# Reading a nanobody interface on a Rieske domain protein

The target is a Rieske domain-containing protein from Reichenbachiella, and the sequence shown may be one domain of it. Its binding site combines a helix, strands and loops, with hydrophobic side chains lying among several lysines.

Target sequence: MTKILLFDSKGKAEKIVGLHKIVKLQIDDVRFCLTRNGENYFAFEEKCPHMSEDLSKGRINPYGEVVCPWHDYRFSLATGEETKNRCVDLKRYAVFWEEGGLYVEI

The binder is a nanobody (VHH) of 123 residues.

Starting sequence: EVQLVESGGGLVQPGRSLTLSCAASGFTFSDFTMGWYRQAPGKQRELVAAITNDIAYYADSVKGRFTISRDNAKNSIYLQMNSLRPEDTALYYCAIVLMLGSRIRSFINDDYWGQGTQVTVSS

Predicted complex (target, then binder):
Amino acid sequence: MTKILLFDSKGKAEKIVGLHKIVKLQIDDVRFCLTRNGENYFAFEEKCPHMSEDLSKGRINPYGEVVCPWHDYRFSLATGEETKNRCVDLKRYAVFWEEGGLYVEI
Amino acid sequence: EVQLVESGGGLVQPGRSLTLSCAASGFTFSDFTMGWYRQAPGKQRELVAAITNDIAYYADSVKGRFTISRDNAKNSIYLQMNSLRPEDTALYYCAIVLMLGSRIRSFINDDYWGQGTQVTVSS
């Protein structure tokens, strides 16, 4: 796991990652989604575990879940669990603030 | 909403020069590292140059020939391309660049890229 700086200030992070916006990033050969719900940031794999749909085309609902665009499968941003446990959990990456910077562990 | 609009591309002969421009809006321009990427037919998009408020970075293939600059008052970056070669032929994109250092991070969403301006270098 490698710690990587994404934004060096809260203002930059909030401008790029608008509330409930799903941003897709590539760092080296790893692609992942980044989103914000309230003041908290969440990172997860780009492909829905159910049928490999592009989760950046989905949405974030008020319950803190990413909703897959095809079959409306819902995955907790906090745990990765699908609401009915019908497929494997969504892979997530740790995202955290450290010394004014927002980091991801990949 | 982030908007980036490139201009200045065209058809030029080898050895000639072009200047590309990118006008930005929808964000606090001076807070972000900006860059130029290019994509030749059948190749992956590659970083050409990036600029913070202080430091410019260049790909080895263009170092000494290309110069990136920025004007924070005009929310713009520029790419002066001198001694152009046929291998510089590509679609050139303006983009927000996440953090410079030993590594460049790229957005994949189209939202953080311009639509591109074509540069063609041929006889």

Residues are numbered sequentially along each chain, without an antibody scheme. Every structure and every verdict on binding here comes from prediction rather than measurement.

At the start, the binder's CDR1 loop meets the target helix at Lys12, Lys15 and Ile16. Its CDR3 loop also touches Ile16 and runs along the target strand from Val23 to Gln26. Each step makes one substitution in the parent sequence, meaning the best design so far, and is compared with it.

## 1. Arg105 to Asn

With Arg105 changed to Asn, predicted binding stays level. In CDR3, the arginine only grazes target Gln26, while the shorter asparagine rests against target Ile27. Exchanging one modest contact for another appears to be worth little, and the parent sequence keeps Arg105.

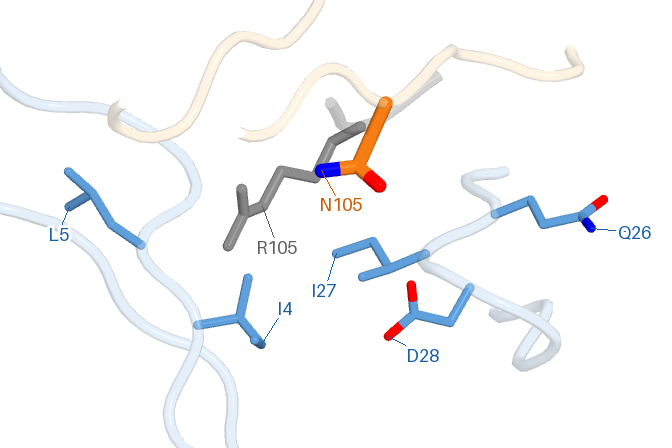
Binder Arg105 (gray) to Asn (orange), with target residues in blue, including Gln26 and Ile27. Here and below, any dashes link polar atoms that lie close in one sampled model; the text counts only contacts that most of the models share.

## 2. Asn109 to Ser

Computed scoring places Asn109 to Ser level with the parent sequence. This CDR3 asparagine hydrogen bonds to the backbone of target Ile22 and Lys24 and lies against Val23 and Lys24. Serine keeps only the bond to Lys24, while binder Leu100 gains contact with target Leu5. A small polar side chain seems sufficient here, but brings no advantage, so Asn109 stays.

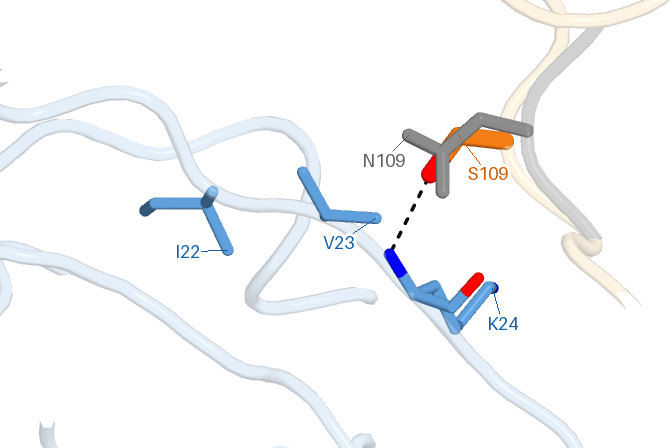
Binder Asn109 to Ser, beside target Ile22, Val23 and Lys24.

## 3. Phe32 to Glu

The model suggests that Phe32 to Glu leaves affinity lower than before. The CDR1 ring sits against Lys12, Lys15 and Ile16 of the target helix, whereas the glutamate cannot be placed reliably. An acid near two lysines may look attractive, but lysine also has a long hydrocarbon stem. The ring probably suits those stems and the isoleucine better, and Phe32 is retained.

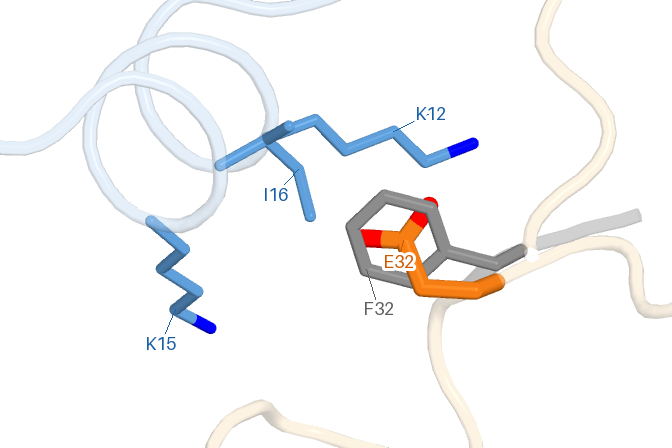
Binder Phe32 to Glu, with target Lys12, Lys15 and Ile16.

## 4. Arg105 to Thr

Following Arg105 to Thr, the complex is predicted to be more stable. Where arginine brushes target Gln26, threonine nestles against Leu6, Leu25 and Ile27 on the target's strands. Its short, branched side chain carries a methyl group that plausibly fits this hydrophobic patch better than arginine or asparagine does.

Neighboring changes may contribute: binder Leu100 gains target Leu5, Phe7 and Asp8, although binder Leu98 leaves target Leu25. Thr105 enters the parent sequence.

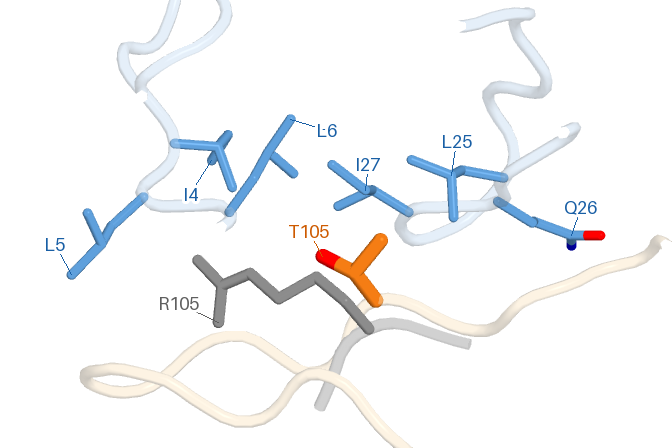
Binder Arg105 to Thr, among target residues including Leu6, Leu25, Gln26 and Ile27.

## 5. Phe27 to Arg

The Phe27 to Arg variant is predicted to bind as well as the parent sequence. In CDR1, packing against target Lys15 gives way to a hydrogen bond with its backbone. Binder Asp31 gains a salt bridge to that lysine, and binder Leu98 regains target Leu25. Meanwhile, binder Gly26 loses its backbone hydrogen bond to Lys15, and binder Leu100 loses target Phe7 and Asp8. These changes may offset one another, and Phe27 stays.

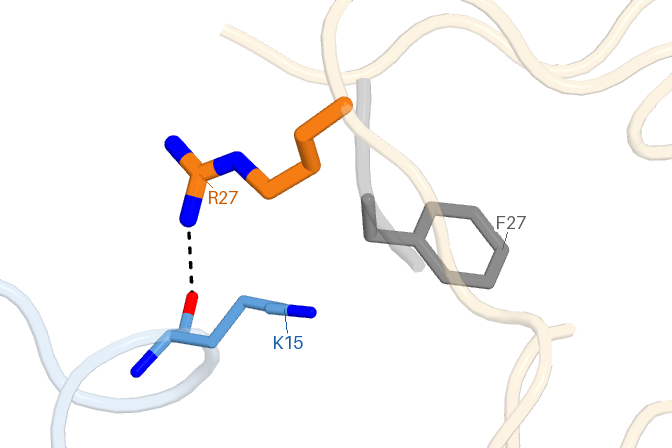
Binder Phe27 to Arg, next to target Lys15.

## 6. Arg103 to Asp

The predicted bottom line on Arg103 to Asp is unaffected binding. This CDR3 arginine leans on target Ile4 and forms a salt bridge with target Asp28. Aspartate gives up the bridge and touches target Ile4 and Ile27. Since even charge reversal is tolerated, the bridge probably contributes little overall, as is common when water competes for the charges. The parent sequence is unchanged.

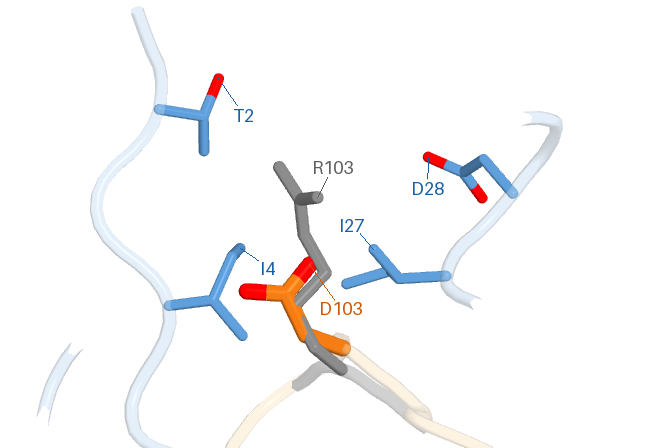
Binder Arg103 to Asp, with target Thr2, Ile4, Ile27 and Asp28.

## 7. Ile108 to Leu

With Ile108 changed to Leu, predicted binding rises. Both isomers pair the CDR3 backbone with that of target Lys24 and contact target Lys24 and Leu25. Leucine actually drops the contacts with target Gln26 and Arg31, so its own contacts do not explain the gain.

The loop may settle more favorably as a whole. Binder Leu98 picks up target Leu25, and binder Leu100 moves from target Leu5, Phe7 and Asp8 to Ile4 and Ile27. Leu108 is carried forward.

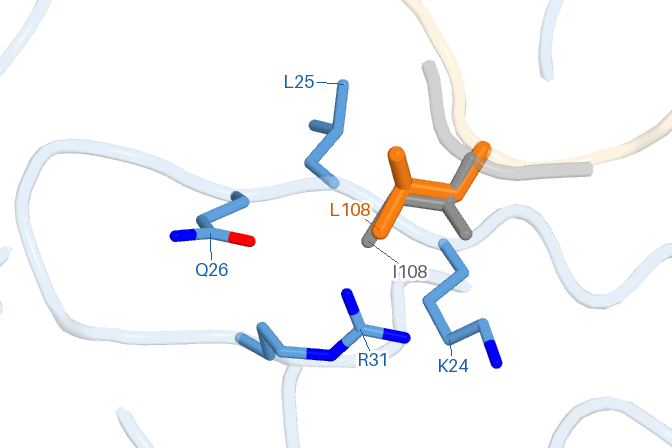
Binder Ile108 to Leu, alongside target Lys24, Leu25, Gln26 and Arg31.

## 8. Phe27 to Asn

The calculation ranks Phe27 to Asn level with the parent sequence. The ring's contact with target Lys15 disappears, and asparagine finds no lasting partner. Binder Gly26 also loses its hydrogen bond to Lys15, and binder Phe107 loses target Phe7. Together with step 5, this suggests that neither the ring at 27 nor the Gly26 bond is essential. Phe27 remains by default.

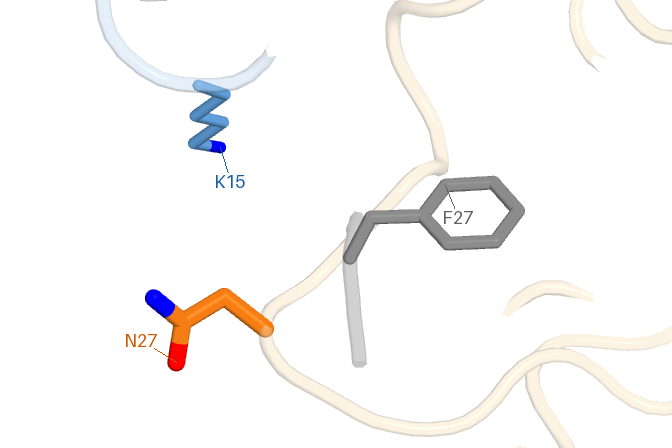
Binder Phe27 to Asn, shown with target Lys15.

## 9. Tyr112 to Asp

According to the model, Tyr112 to Asp lowers affinity. The CDR3 tyrosine hydrogen bonds to the backbone of target Ile16 and lies against Ile16 and Lys21. Aspartate replaces all this with a salt bridge to Lys21.

Binder Leu108 and Asn109 gain some packing, while binder Asp31, Phe107 and Asp111 lose some. A new charge pair apparently cannot repay the loss of the ring and its hydroxyl, so Tyr112 is kept.

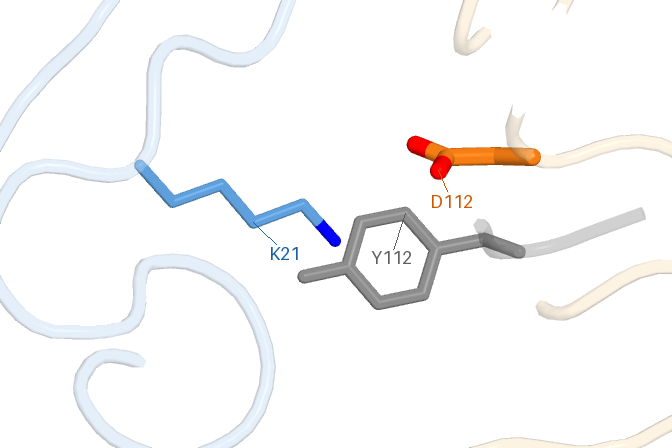
Binder Tyr112 to Asp near target Lys21, with the old binder overlaid on the new pose.

## 10. Leu100 to Tyr

After Leu100 to Tyr, the modelled complex is more stable. In this parent sequence, the CDR3 leucine touches target Ile4, Leu6 and Ile27. Tyrosine instead lies along target Leu5, Leu6, Phe7 and Asp8 and hydrogen bonds to the Asp8 backbone. A broad ring with a polar anchor plausibly suits this stretch, where a strand runs into a loop.

Binder Thr105 also trades a bond to the target Gln26 backbone for packing against Leu25 and Ile27, while binder Leu98 and Phe107 lose target Leu25 and Phe7, respectively. Tyr100 joins the parent sequence.

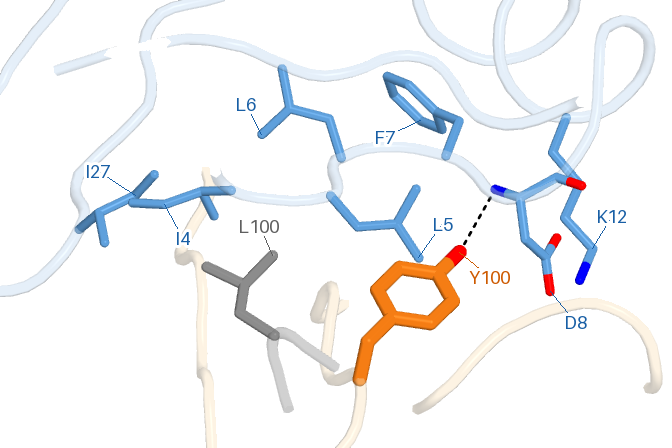
Binder Leu100 to Tyr, with target residues including Leu5, Leu6, Phe7 and Asp8.

## 11. Gly26 to Asp

The Gly26 to Asp variant is expected to be a worse binder than the parent sequence. This CDR1 position keeps its backbone hydrogen bond to target Lys15, and the only loss is binder Asp31's packing against target Lys12. The contacts offer no clear explanation. Glycine may allow a loop shape that aspartate strains, and Gly26 is retained.

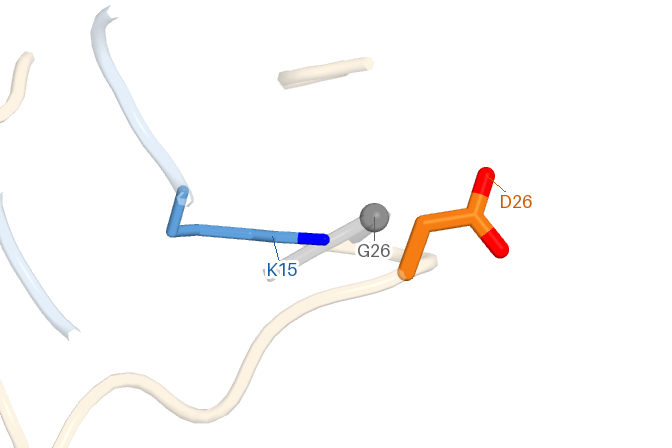
Binder Gly26 to Asp, beside target Lys15.

## 12. Asn109 to Tyr

For Asn109 to Tyr, the computed verdict is far poorer binding. The hydrogen bonds to the backbone of target Ile22 and Lys24 vanish, as does the packing against Val23, and tyrosine merely skims Lys24. Serine is tolerated in step 2, so the likely problem is a ring too bulky to sit close to the target backbone and bond with it. Asn109 stays.

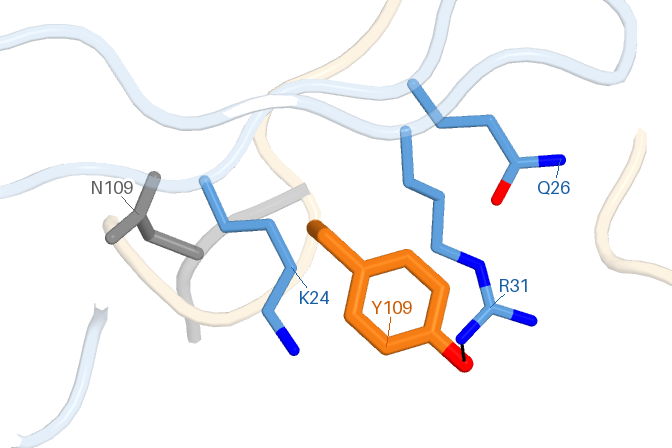
Binder Asn109 to Tyr with target Lys24, Gln26 and Arg31, the old binder superimposed on the new pose.

## 13. Thr105 to Val

With Thr105 changed to Val, predicted binding holds steady. Valine has nearly the same shape, with a methyl in place of the hydroxyl. It keeps target Leu25 and Ile27 and adds Leu6. The tie suggests that compact, branched shape matters more here than the hydroxyl does. The parent sequence keeps Thr105.

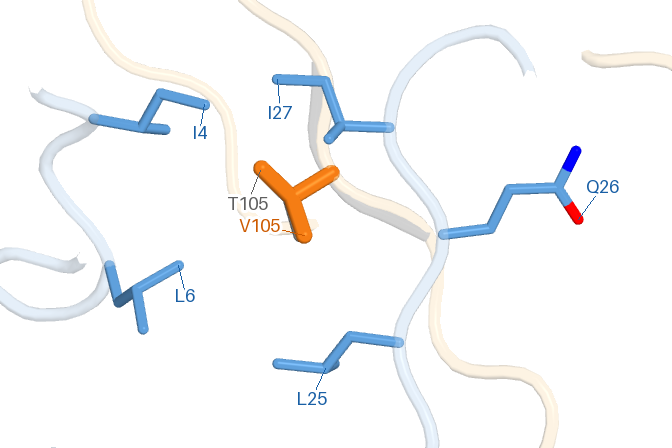
Binder Thr105 to Val, among target residues including Leu6, Leu25 and Ile27.

## 14. Phe32 to Arg

Predicted scoring puts Phe32 to Arg below the parent sequence. Arginine touches target Lys12 and hydrogen bonds to its backbone, but abandons Lys15 and Ile16. Binder Gly26 also loses its bond to target Lys15. With both charges now disfavored at position 32, hydrophobic coverage of the helix looks like the important property. Phe32 is kept.

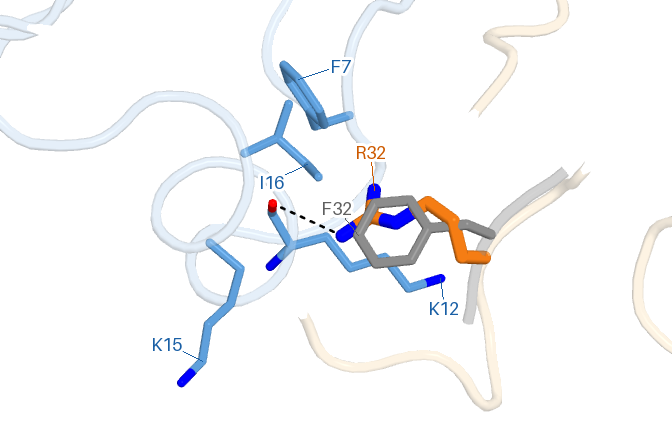
Binder Phe32 to Arg, with target Phe7, Lys12, Lys15 and Ile16.

## 15. Asp111 to Leu

The model suggests that Asp111 to Leu leaves affinity lower. The CDR3 aspartate rests against Lys21 in a target loop and forms a salt bridge with it. Leucine makes no persistent contact, and binder Tyr112 also loses touch with that lysine. Unlike the charge pair in step 6, this one appears to matter, so Asp111 remains.

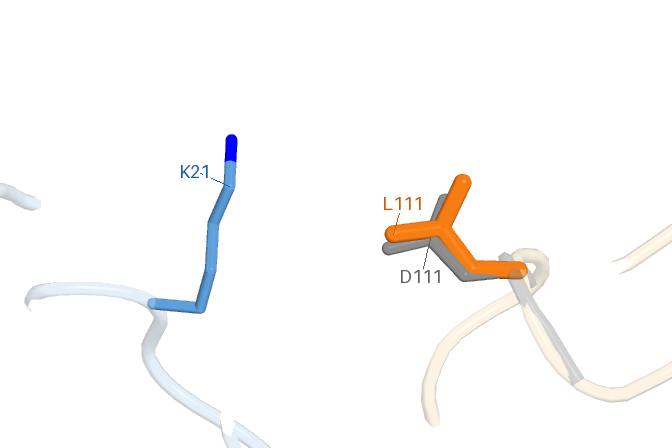
Binder Asp111 to Leu, shown with target Lys21.

## 16. Phe107 to Ile

Following Phe107 to Ile, the complex is computed to be more stable. Both side chains reach from CDR3 to target Ile16 and Leu25. Elsewhere there are only packing losses, of binder Asp31, Leu108 and Asn109 with target Lys12, Leu25 and Lys24, respectively. The contacts therefore do not account for the gain, though the smaller side chain may fit more easily between helix and strand. Ile107 is carried forward.

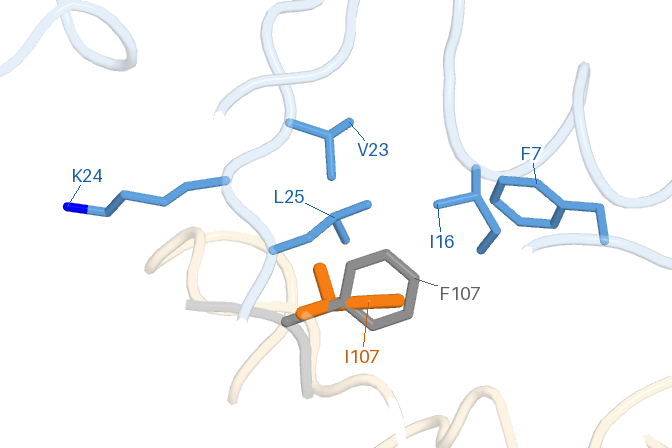
Binder Phe107 to Ile, with target residues including Ile16, Val23 and Leu25.

## The resulting design and what the target wants

The best design overall combines Leu100 to Tyr, Arg105 to Thr, Phe107 to Ile and Ile108 to Leu, all in CDR3. It is predicted to bind far better than the start, and its interface is modelled with confidence.

Final sequence: EVQLVESGGGLVQPGRSLTLSCAASGFTFSDFTMGWYRQAPGKQRELVAAITNDIAYYADSVKGRFTISRDNAKNSIYLQMNSLRPEDTALYYCAIVLMYGSRITSILNDDYWGQGTQVTVSS

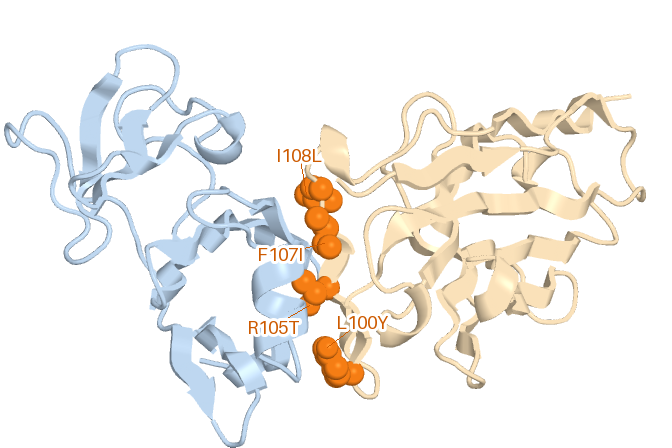
The whole final complex, with the target pale blue, the binder pale orange and side chains that differ from the start as orange spheres.

The predictions favor a CDR3 that fits the target's hydrophobic strand residues while bonding to its backbone. On the binder, that means tyrosine at 100, a small branched residue such as threonine or valine at 105, isoleucine at 107 and leucine at 108. Position 109 suits a small hydrogen bonding side chain, either asparagine or serine.

Around the target helix and Lys21, the predictions favor keeping binder Phe32, Asp111 and Tyr112, along with Gly26. Binder positions 27 and 103 tolerate the substitutions tried.

The changes they disfavor are a charge at 32, aspartate at 26 or 112, leucine in place of the acid at 111 and, above all, a bulky ring at 109. Although the site is rich in lysines, none of the added acids improves predicted binding, and the gains seem to come mainly from side-chain shape and fit.